# Nanobody variants against a bacterial DUF4242 domain-containing protein

The target is a bacterial DUF4242 domain-containing protein.

Target sequence: MSYFVVQRDLPGITPDQLTGAGLRAKTCAAEMSQEGQPLRWLRSYFLPEKEQTHCYFEGPNIEAVKELNQRAQIPFSSIFEVQELTPEVV

Starting nanobody, numbered sequentially along the chain: EVQLVESGGGLVQPGGSLTLSCAASGSTSSIDTMAWYRQAPGKKRELVAGISSRGWTVYMDSVKGRFTISRDNAKNSVYLQMNSLRAEDTAVYYCAAIDSEGSWTVYWGQGTLVTVSS

The predicted pose of the binder on its target:
């Protein structure tokens, strides 16, 4: 299992639209996990000045994260693997 | 345009049950996910439960095992069965429907009040 960041350009997006996108991501991740591709949406940060989100997922590979976003119909500009660093483990 | 009409709210004693209903009308073919949110006085609106058009569900932790969301796609309706109600469940409950066609527009109902009090 690895960690991934999904970057998205969402010009003009509203808080309600972010809520809707988030709910779709939650339901699609649950669906894919039941299908044997264990995916978890960990957290997202919305960058209001840039109108972008940085969304973090745990999953088996980049293809699963890409499939989640395609199934949920949420646009993205890039997906890449990251390593988690937290105060507890450094 | 999509219109959502909630019903089923009311006063109930702790430990009791209620069923909330929400019917969608209008341009409903683009709706994928439906959900229930709630807002108590002085608190932020929070997701209670959501259900996709394929029947996949999500719940907030505090309601798991007590609440069940379901939908009837033929009637464009979503339901929330609320069991083992607690005072903390007191809130205005809002039905929401999320557009699937790239905009993620959220349509909201006007809300139905649930009061859990002895």
């Amino acid at each position: 299992m690895s960690y991934f960041v999904v970057q998205r350009d969402l010009p003009g997006i509203t808080p309600d639209q972010l809520t809707g996108a988030g709910l779709r991501a939650k339901t699609c991740a649950a669906e894919m996990s039941q299908e044997g591709q264990p995916l978890r949406w960990l957290r997202s940060y919305f960058l209001p000045e840039k109108e972008q989100t940085h969304c973090y997922f745990e999953g088996p590979n980049i293809e699963a994260v890409k499939e989640l976003n395609q199934r949920a119909q949420i646009p993205f500009s890039s997906i890449f693997e990251v390593q988690e660093l937290t105060p507890e483990v450094v | 345009e999509v219109q959502l009409v909630e019903s089923g709210g009311g006063l109930v004693q702790p430990g009791g049950s209620l069923t909330l209903s929400c019917a969608a009308s209008g341009s409903t073919s683009s709706i994928d996910t439906m959900a229930w949110y709630r807002q108590a006085p002085g608190k932020k609106r929070e997701l209670v439960a959501g259900i996709s058009s394929r029947g996949w569900t999500v719940y907030m932790d505090s309601v798991k095992g007590r609440f069940t969301i379901s939908r009837d796609n033929a009637k464009n309706s979503v339901y929330l069965q609320m069991n083992s109600l607690r005072a903390e469940d007191t809130a205005v409950y809002y039905c929401a429907a999320i557009d699937s066609e790239g905009s993620w527009t959220v349509y909201w109902g006007q809300g139905t009040l649930v009061t859990v009090s002895s």

All structures and changes in binding described here are computational predictions, and none has been observed experimentally.

## Trial 1: valine 58 to isoleucine

Changing valine 58 to isoleucine, in the binder's CDR2 loop, gives a predicted loss against the starting design, which remains the baseline. Isoleucine keeps the branched, hydrophobic character of valine and adds one carbon. Neither design has a reliable placement on the target, so the loss cannot be traced to a contact.

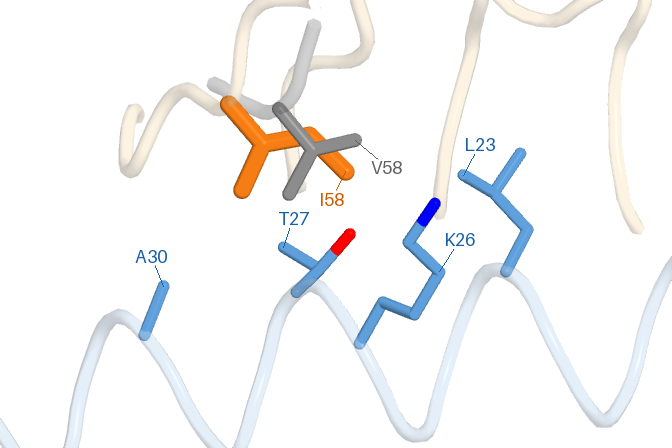
Valine 58 to isoleucine, with the old side chain in gray, the new one in orange and target Leu23, Lys26, Thr27 and Ala30 in blue. The close-ups each come from a single predicted structure, whose polar contacts are dashed; the discussion ignores those that don't recur across predictions.

## Trial 2: valines 58 and 106 to threonine

With two edits, valine 58 to threonine in CDR2 and valine 106 to threonine in CDR3, the nanobody ranks worse, and neither is kept. Each replaces a methyl group with a hydroxyl, adding polarity with little change in shape. The binding geometry is still uncertain, and either edit could be responsible.

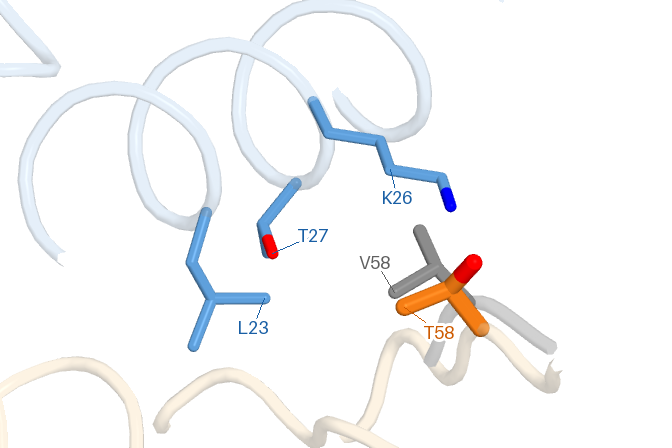
Valine 58 to threonine, with target Leu23, Lys26 and Thr27.

## Trial 3: tryptophan 104 to aspartate

Computed binding goes down on changing tryptophan 104 to aspartate in CDR3, so tryptophan stays. A large aromatic ring gives way to a short, charged group that is costly to bury. Lost hydrophobic surface is a plausible cause, although neither complex is modelled well enough to show it.

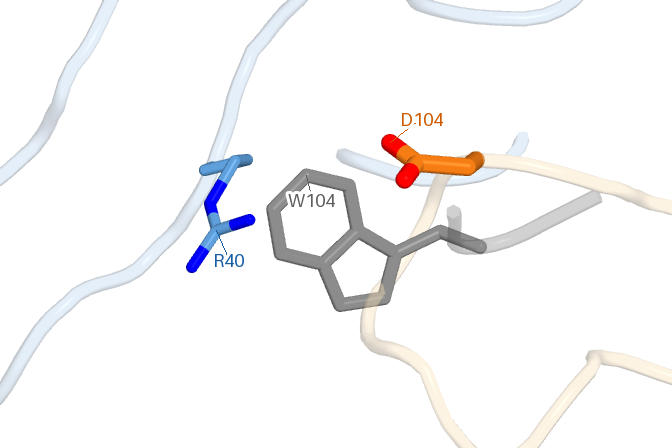
Tryptophan 104 to aspartate, with target Arg40 and the old binder superimposed on the new pose.

## Trial 4: isoleucine 98 to serine

The variant carrying isoleucine 98 to serine, also in CDR3, is predicted to bind more weakly and is set aside. Serine is smaller and more polar, so it may offer less surface for packing. Without a dependable pose, this inference rests on chemistry alone.

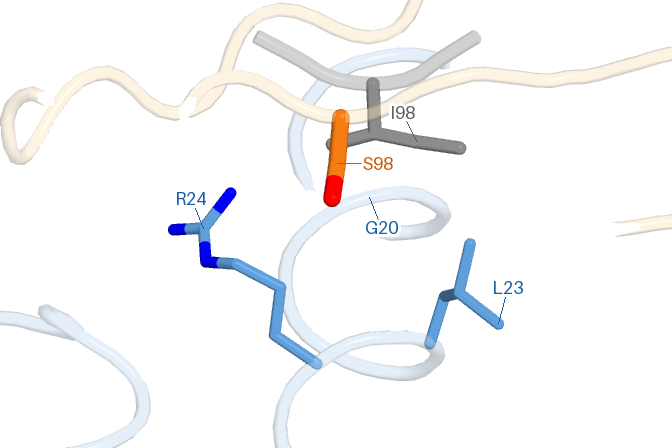
Isoleucine 98 to serine, with target Gly20, Leu23 and Arg24.

## Trial 5: threonine 33 to isoleucine and serine 100 to methionine

Combining threonine 33 to isoleucine in CDR1 with serine 100 to methionine in CDR3 leaves computed binding about the same. Unlike the baseline, this variant can be placed on the target: Ile33 rests against the helical target residues Leu23, Arg24 and Thr27, while Met100 only grazes Arg24 and Gln73. A better-defined pose does not bring a better rank here, and the baseline is unchanged.

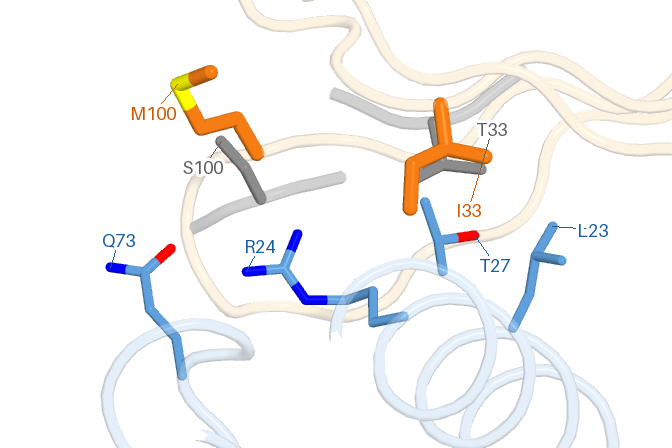
Threonine 33 to isoleucine and serine 100 to methionine, with target Leu23, Arg24, Thr27 and Gln73.

## Trial 6: arginine 54 to tyrosine and serine 103 to asparagine

Arginine 54 to tyrosine in CDR2, together with serine 103 to asparagine in CDR3, produces a predicted loss. The first edit exchanges a positive charge for an aromatic ring, and the second enlarges a small polar side chain. No trustworthy contacts are available to explain the result, and both edits are dropped.

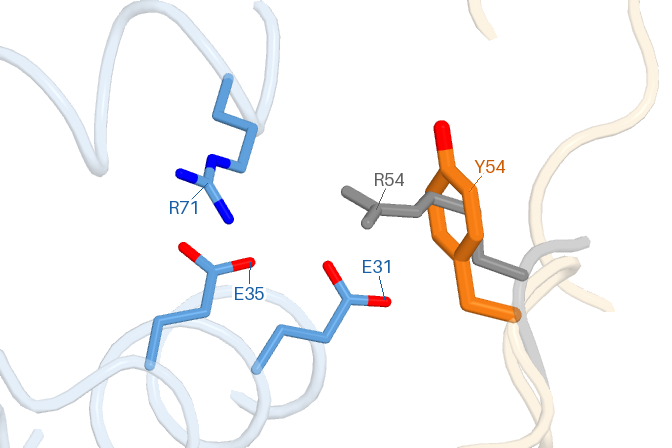
Arginine 54 to tyrosine, with target Glu31, Glu35 and Arg71.

## Trial 7: threonine 105 to glutamate

The design ranks worse after the CDR3 edit of threonine 105 to glutamate. The new side chain is longer and negatively charged, but with the binder's placement unresolved it is unclear which property matters. The starting design remains the baseline.

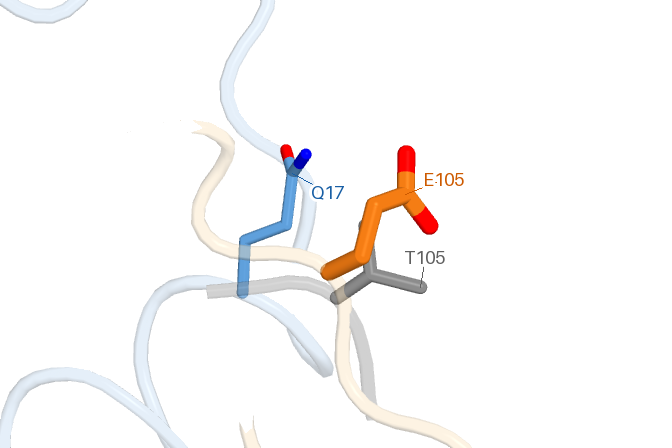
Threonine 105 to glutamate, with target Gln17.

## Trial 8: serine 103 to arginine

Changing serine 103 to arginine in CDR3 gives a predicted gain. The baseline has no reliable contacts for comparison, but in the variant Arg103 forms a hydrogen bond to the backbone of Pro11, in a target loop. Arginine's length and hydrogen-bond donors may let it reach a carbonyl that serine cannot. The shorter asparagine of trial 6 fits this reading, although it is accompanied by another edit. Arg103 enters the baseline.

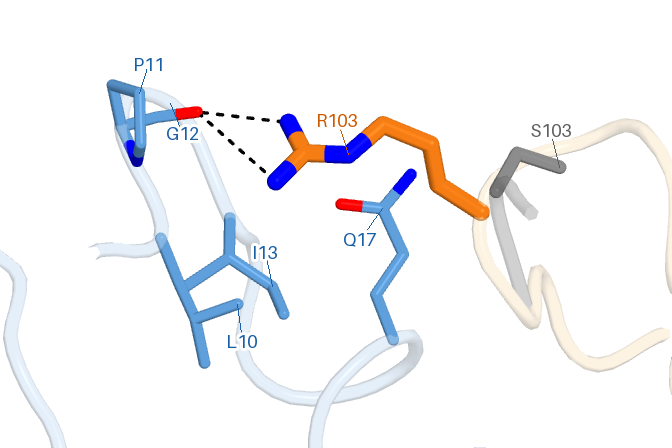
Serine 103 to arginine, with target Leu10, Pro11, Gly12, Ile13 and Gln17.

## Trial 9: tryptophan 56 to valine

With tryptophan 56 to valine in CDR2, the nanobody is predicted to bind more tightly. Trp56 hydrogen-bonds to target Glu31 and lies against Glu31 and Gln34, whereas Val56 contacts Ala30 and Glu31. Since the gain comes despite a lost hydrogen bond, the bulky ring may fit poorly against this part of the helix. Val56 is carried forward alongside Arg103.

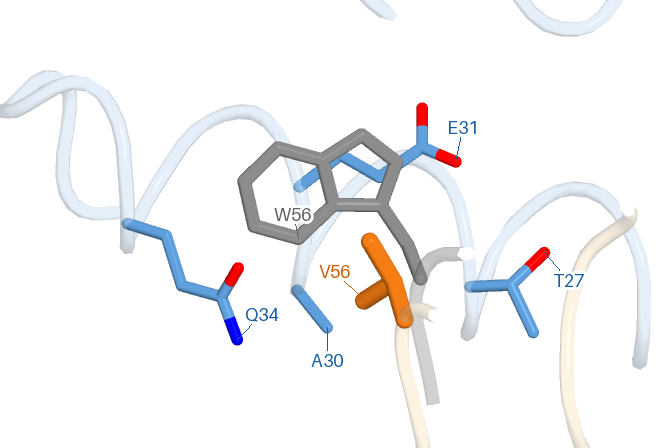
Tryptophan 56 to valine, with target Thr27, Ala30, Glu31 and Gln34.

## Trial 10: valine 58 to glutamine

Valine 58 to glutamine in CDR2 causes a large predicted loss, and valine is retained. In the baseline, Val58 sits against target Lys26 and Thr27. Gln58 keeps the Lys26 contact but trades packing on Thr27 for a hydrogen bond, and binder Arg54 gains a salt bridge with target Glu35.

These added polar contacts do not account for the loss. Taken with the isoleucine and threonine variants, the result suggests that the site suits a side chain that is both compact and nonpolar.

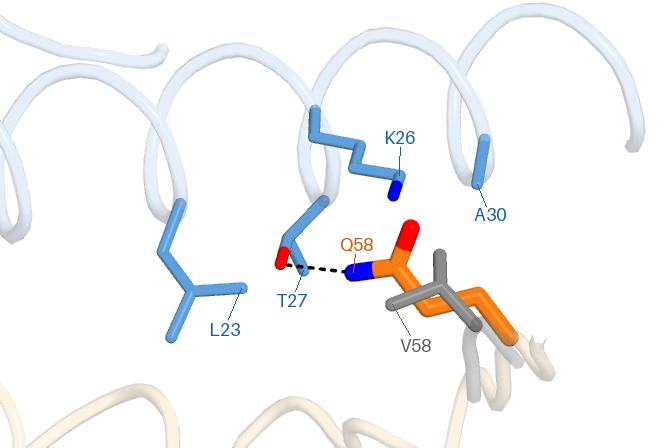
Valine 58 to glutamine, with target Leu23, Lys26, Thr27 and Ala30.

## Trial 11: valine 56 to glycine

Computed binding goes up on changing valine 56 to glycine in CDR2, and the variant becomes the baseline. Where valine packs against target Ala30 and Glu31, glycine makes only glancing contact with Thr27, Ala30, Glu31 and Gln34.

Contacts also shift elsewhere. In CDR1, Asp32 now rests against target Arg24 and Thr33 hydrogen-bonds to it, although Asp32 also approaches the like charge of target Glu31. The binder loses the packing of Tyr37 on Thr19 and Leu47 on Lys26, as well as a hydrogen bond from Trp108 to Asp16. Removing the side chain may let the nanobody settle differently on the helix, in a way that favors CDR1.

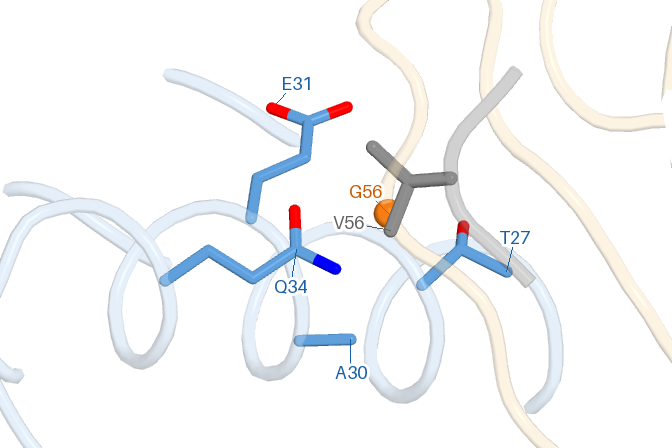
Valine 56 to glycine, with target Thr27, Ala30, Glu31 and Gln34.

## Trial 12: glutamate 101 to histidine and valine 106 to lysine

When glutamate 101 to histidine is paired with valine 106 to lysine, both in CDR3, the modelled interface improves. Position 101 only brushes target Gln73 before and after. Val106 contacts just Asp16 of the target, whereas Lys106 forms a salt bridge and backbone hydrogen bonds with Asp16, hydrogen-bonds to Thr19, and lies along Asp16, Thr19 and Gly20. Binder Arg103 also gains packing against target Gln17.

Lysine appears well suited to this site, with a hydrocarbon stem for packing and a positive tip for the aspartate. The edits are not tested separately, however, so the gain belongs to the pair. Both join the baseline.

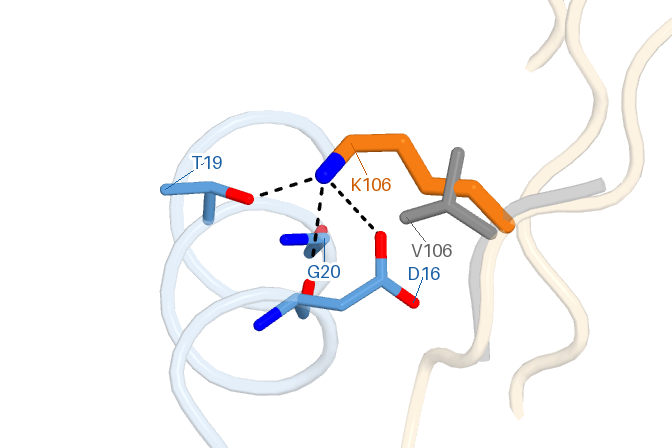
Valine 106 to lysine, with target Asp16, Thr19 and Gly20.

## Trial 13: threonine 33 to glutamine and arginine 54 to glutamate

The variant with threonine 33 to glutamine in CDR1 and arginine 54 to glutamate in CDR2 ranks far worse and is discarded. In the baseline, Thr33 fits against target Leu23, Arg24 and Thr27 and hydrogen-bonds to the last two. Arg54 lies against target Glu31 and forms a salt bridge with Glu35, despite the nearby positive charge of target Arg71.

The variant can no longer be placed with confidence. Glutamine may be too long for the threonine site, and glutamate may be repelled by the two target acids, but this trial cannot separate the effects.

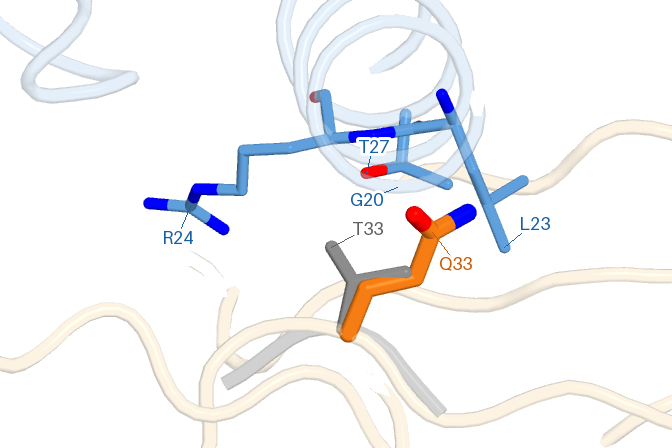
Threonine 33 to glutamine, with target Gly20, Leu23, Arg24 and Thr27 and the variant superimposed on the earlier design's pose.

## Trial 14: arginine 54 to aspartate

Changing arginine 54 to aspartate sends computed binding sharply down, and the baseline stands. The arginine that contacts target Glu31 and Glu35 is gone, and the variant has no well-defined pose. An acidic residue at this CDR2 position is thus enough for a large predicted loss, probably because repulsion replaces attraction.

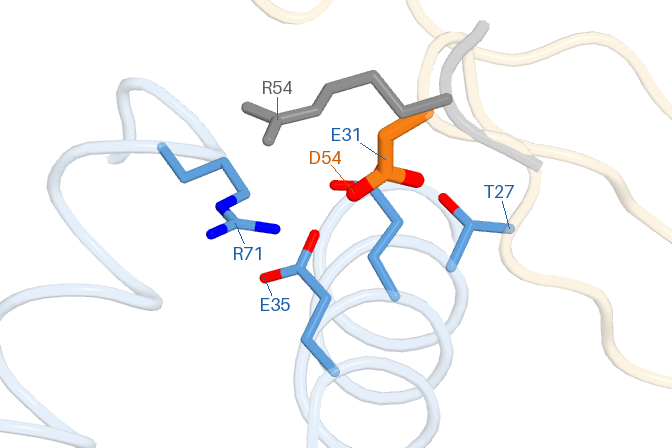
Arginine 54 to aspartate, with target Thr27, Glu31, Glu35 and Arg71 and the variant superimposed on the earlier design's pose.

## Trial 15: arginine 54 to histidine

With arginine 54 to histidine, the modelled interface deteriorates, so arginine stays. His54 still rests on target Glu31 and avoids the like-charge pairing with Arg71, but the salt bridge to Glu35 disappears, as does the hydrogen bond from binder Thr33 to target Arg24. Histidine is shorter and mostly neutral. Its smaller penalty relative to aspartate is consistent with losing an attraction without adding a repulsion.

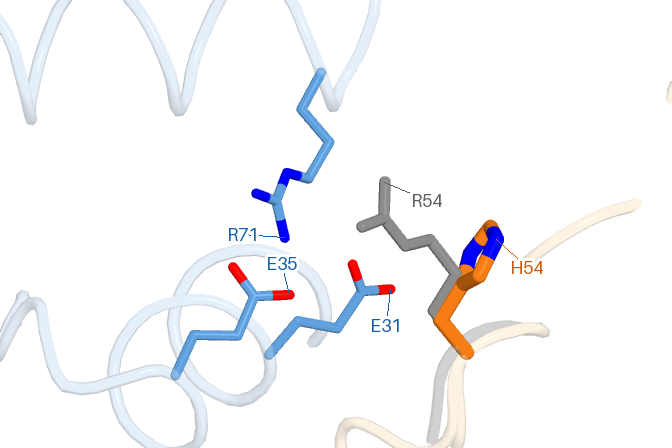
Arginine 54 to histidine, with target Glu31, Glu35 and Arg71.

## Trial 16: glycine 56 to isoleucine

After the CDR2 edit of glycine 56 to isoleucine, the nanobody is predicted to bind much more weakly, and glycine is kept. Ile56 packs against target Ala30 and Glu31, which glycine only skims. Binder Asp32 is no longer close to the like charge of Glu31, but Thr33 loses its hydrogen bonds to both Arg24 and Thr27 of the target. As the tryptophan and valine variants also suggest, bulk here may keep the binder from seating well on the helix.

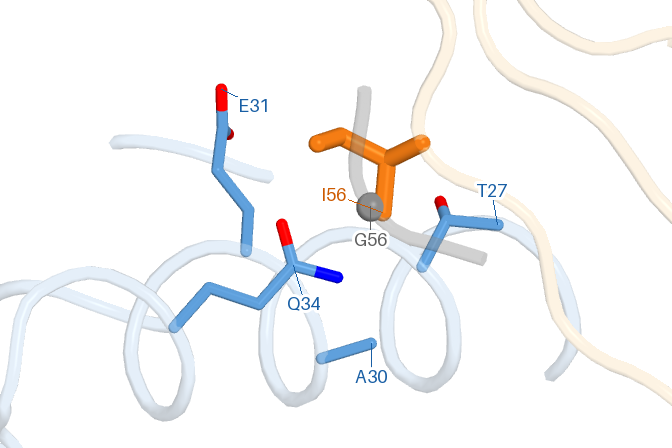
Glycine 56 to isoleucine, with target Thr27, Ala30, Glu31 and Gln34.

## The final design

The best design overall is that of trial 12, which ranks far better than the start. It carries tryptophan 56 to glycine, glutamate 101 to histidine, serine 103 to arginine and valine 106 to lysine, and its interface is predicted with confidence.

Final sequence: EVQLVESGGGLVQPGGSLTLSCAASGSTSSIDTMAWYRQAPGKKRELVAGISSRGGTVYMDSVKGRFTISRDNAKNSVYLQMNSLRAEDTAVYYCAAIDSHGRWTKYWGQGTLVTVSS

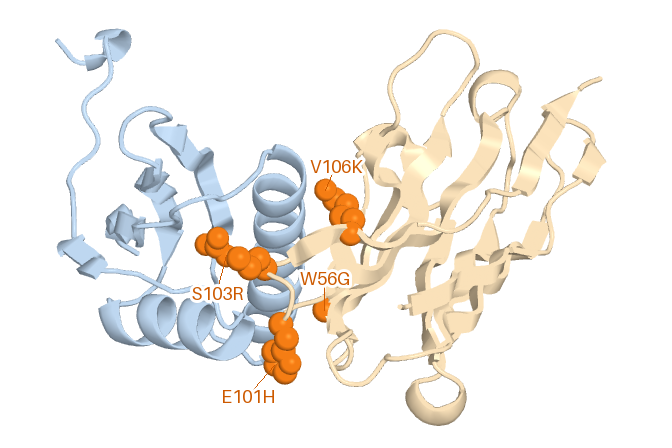
The whole final complex, with the target in pale blue, the binder in pale orange and the side chains that differ from the start as orange spheres.

## What the predictions favor against this target

The predictions favor a binder that covers the helical target surface from Asp16 to Glu35 with hydrophobic contacts flanked by positive charges. In the final model, binder Trp104 packs among target Leu10, Ile13, Gly20, Ala21, Ile74 and Pro75, and Ile98 covers Gly20 and Leu23, which may explain why polar replacements at both positions rank worse. Framework residues Tyr37 and Leu47 also meet target Leu23. Against target Lys26 and Thr27, the compact Val58 is preferred to longer or more polar alternatives.

At one end, binder Arg54 pairs with target Glu35. At the other, Arg103 reaches the backbone of target Pro11, and Lys106, tested only alongside His101, pairs with target Asp16. In between, binder Asp32 forms a salt bridge with target Arg24, and the small, polar Thr33 hydrogen-bonds to Arg24 and Thr27, although no single edit tests either residue.

Position 56 does best with glycine, apparently because it leaves CDR1 room to engage. The clearest things to avoid are bulk at position 56, a negative charge at position 54, glutamine at position 58 and the loss of hydrophobic side chains at positions 98 and 104.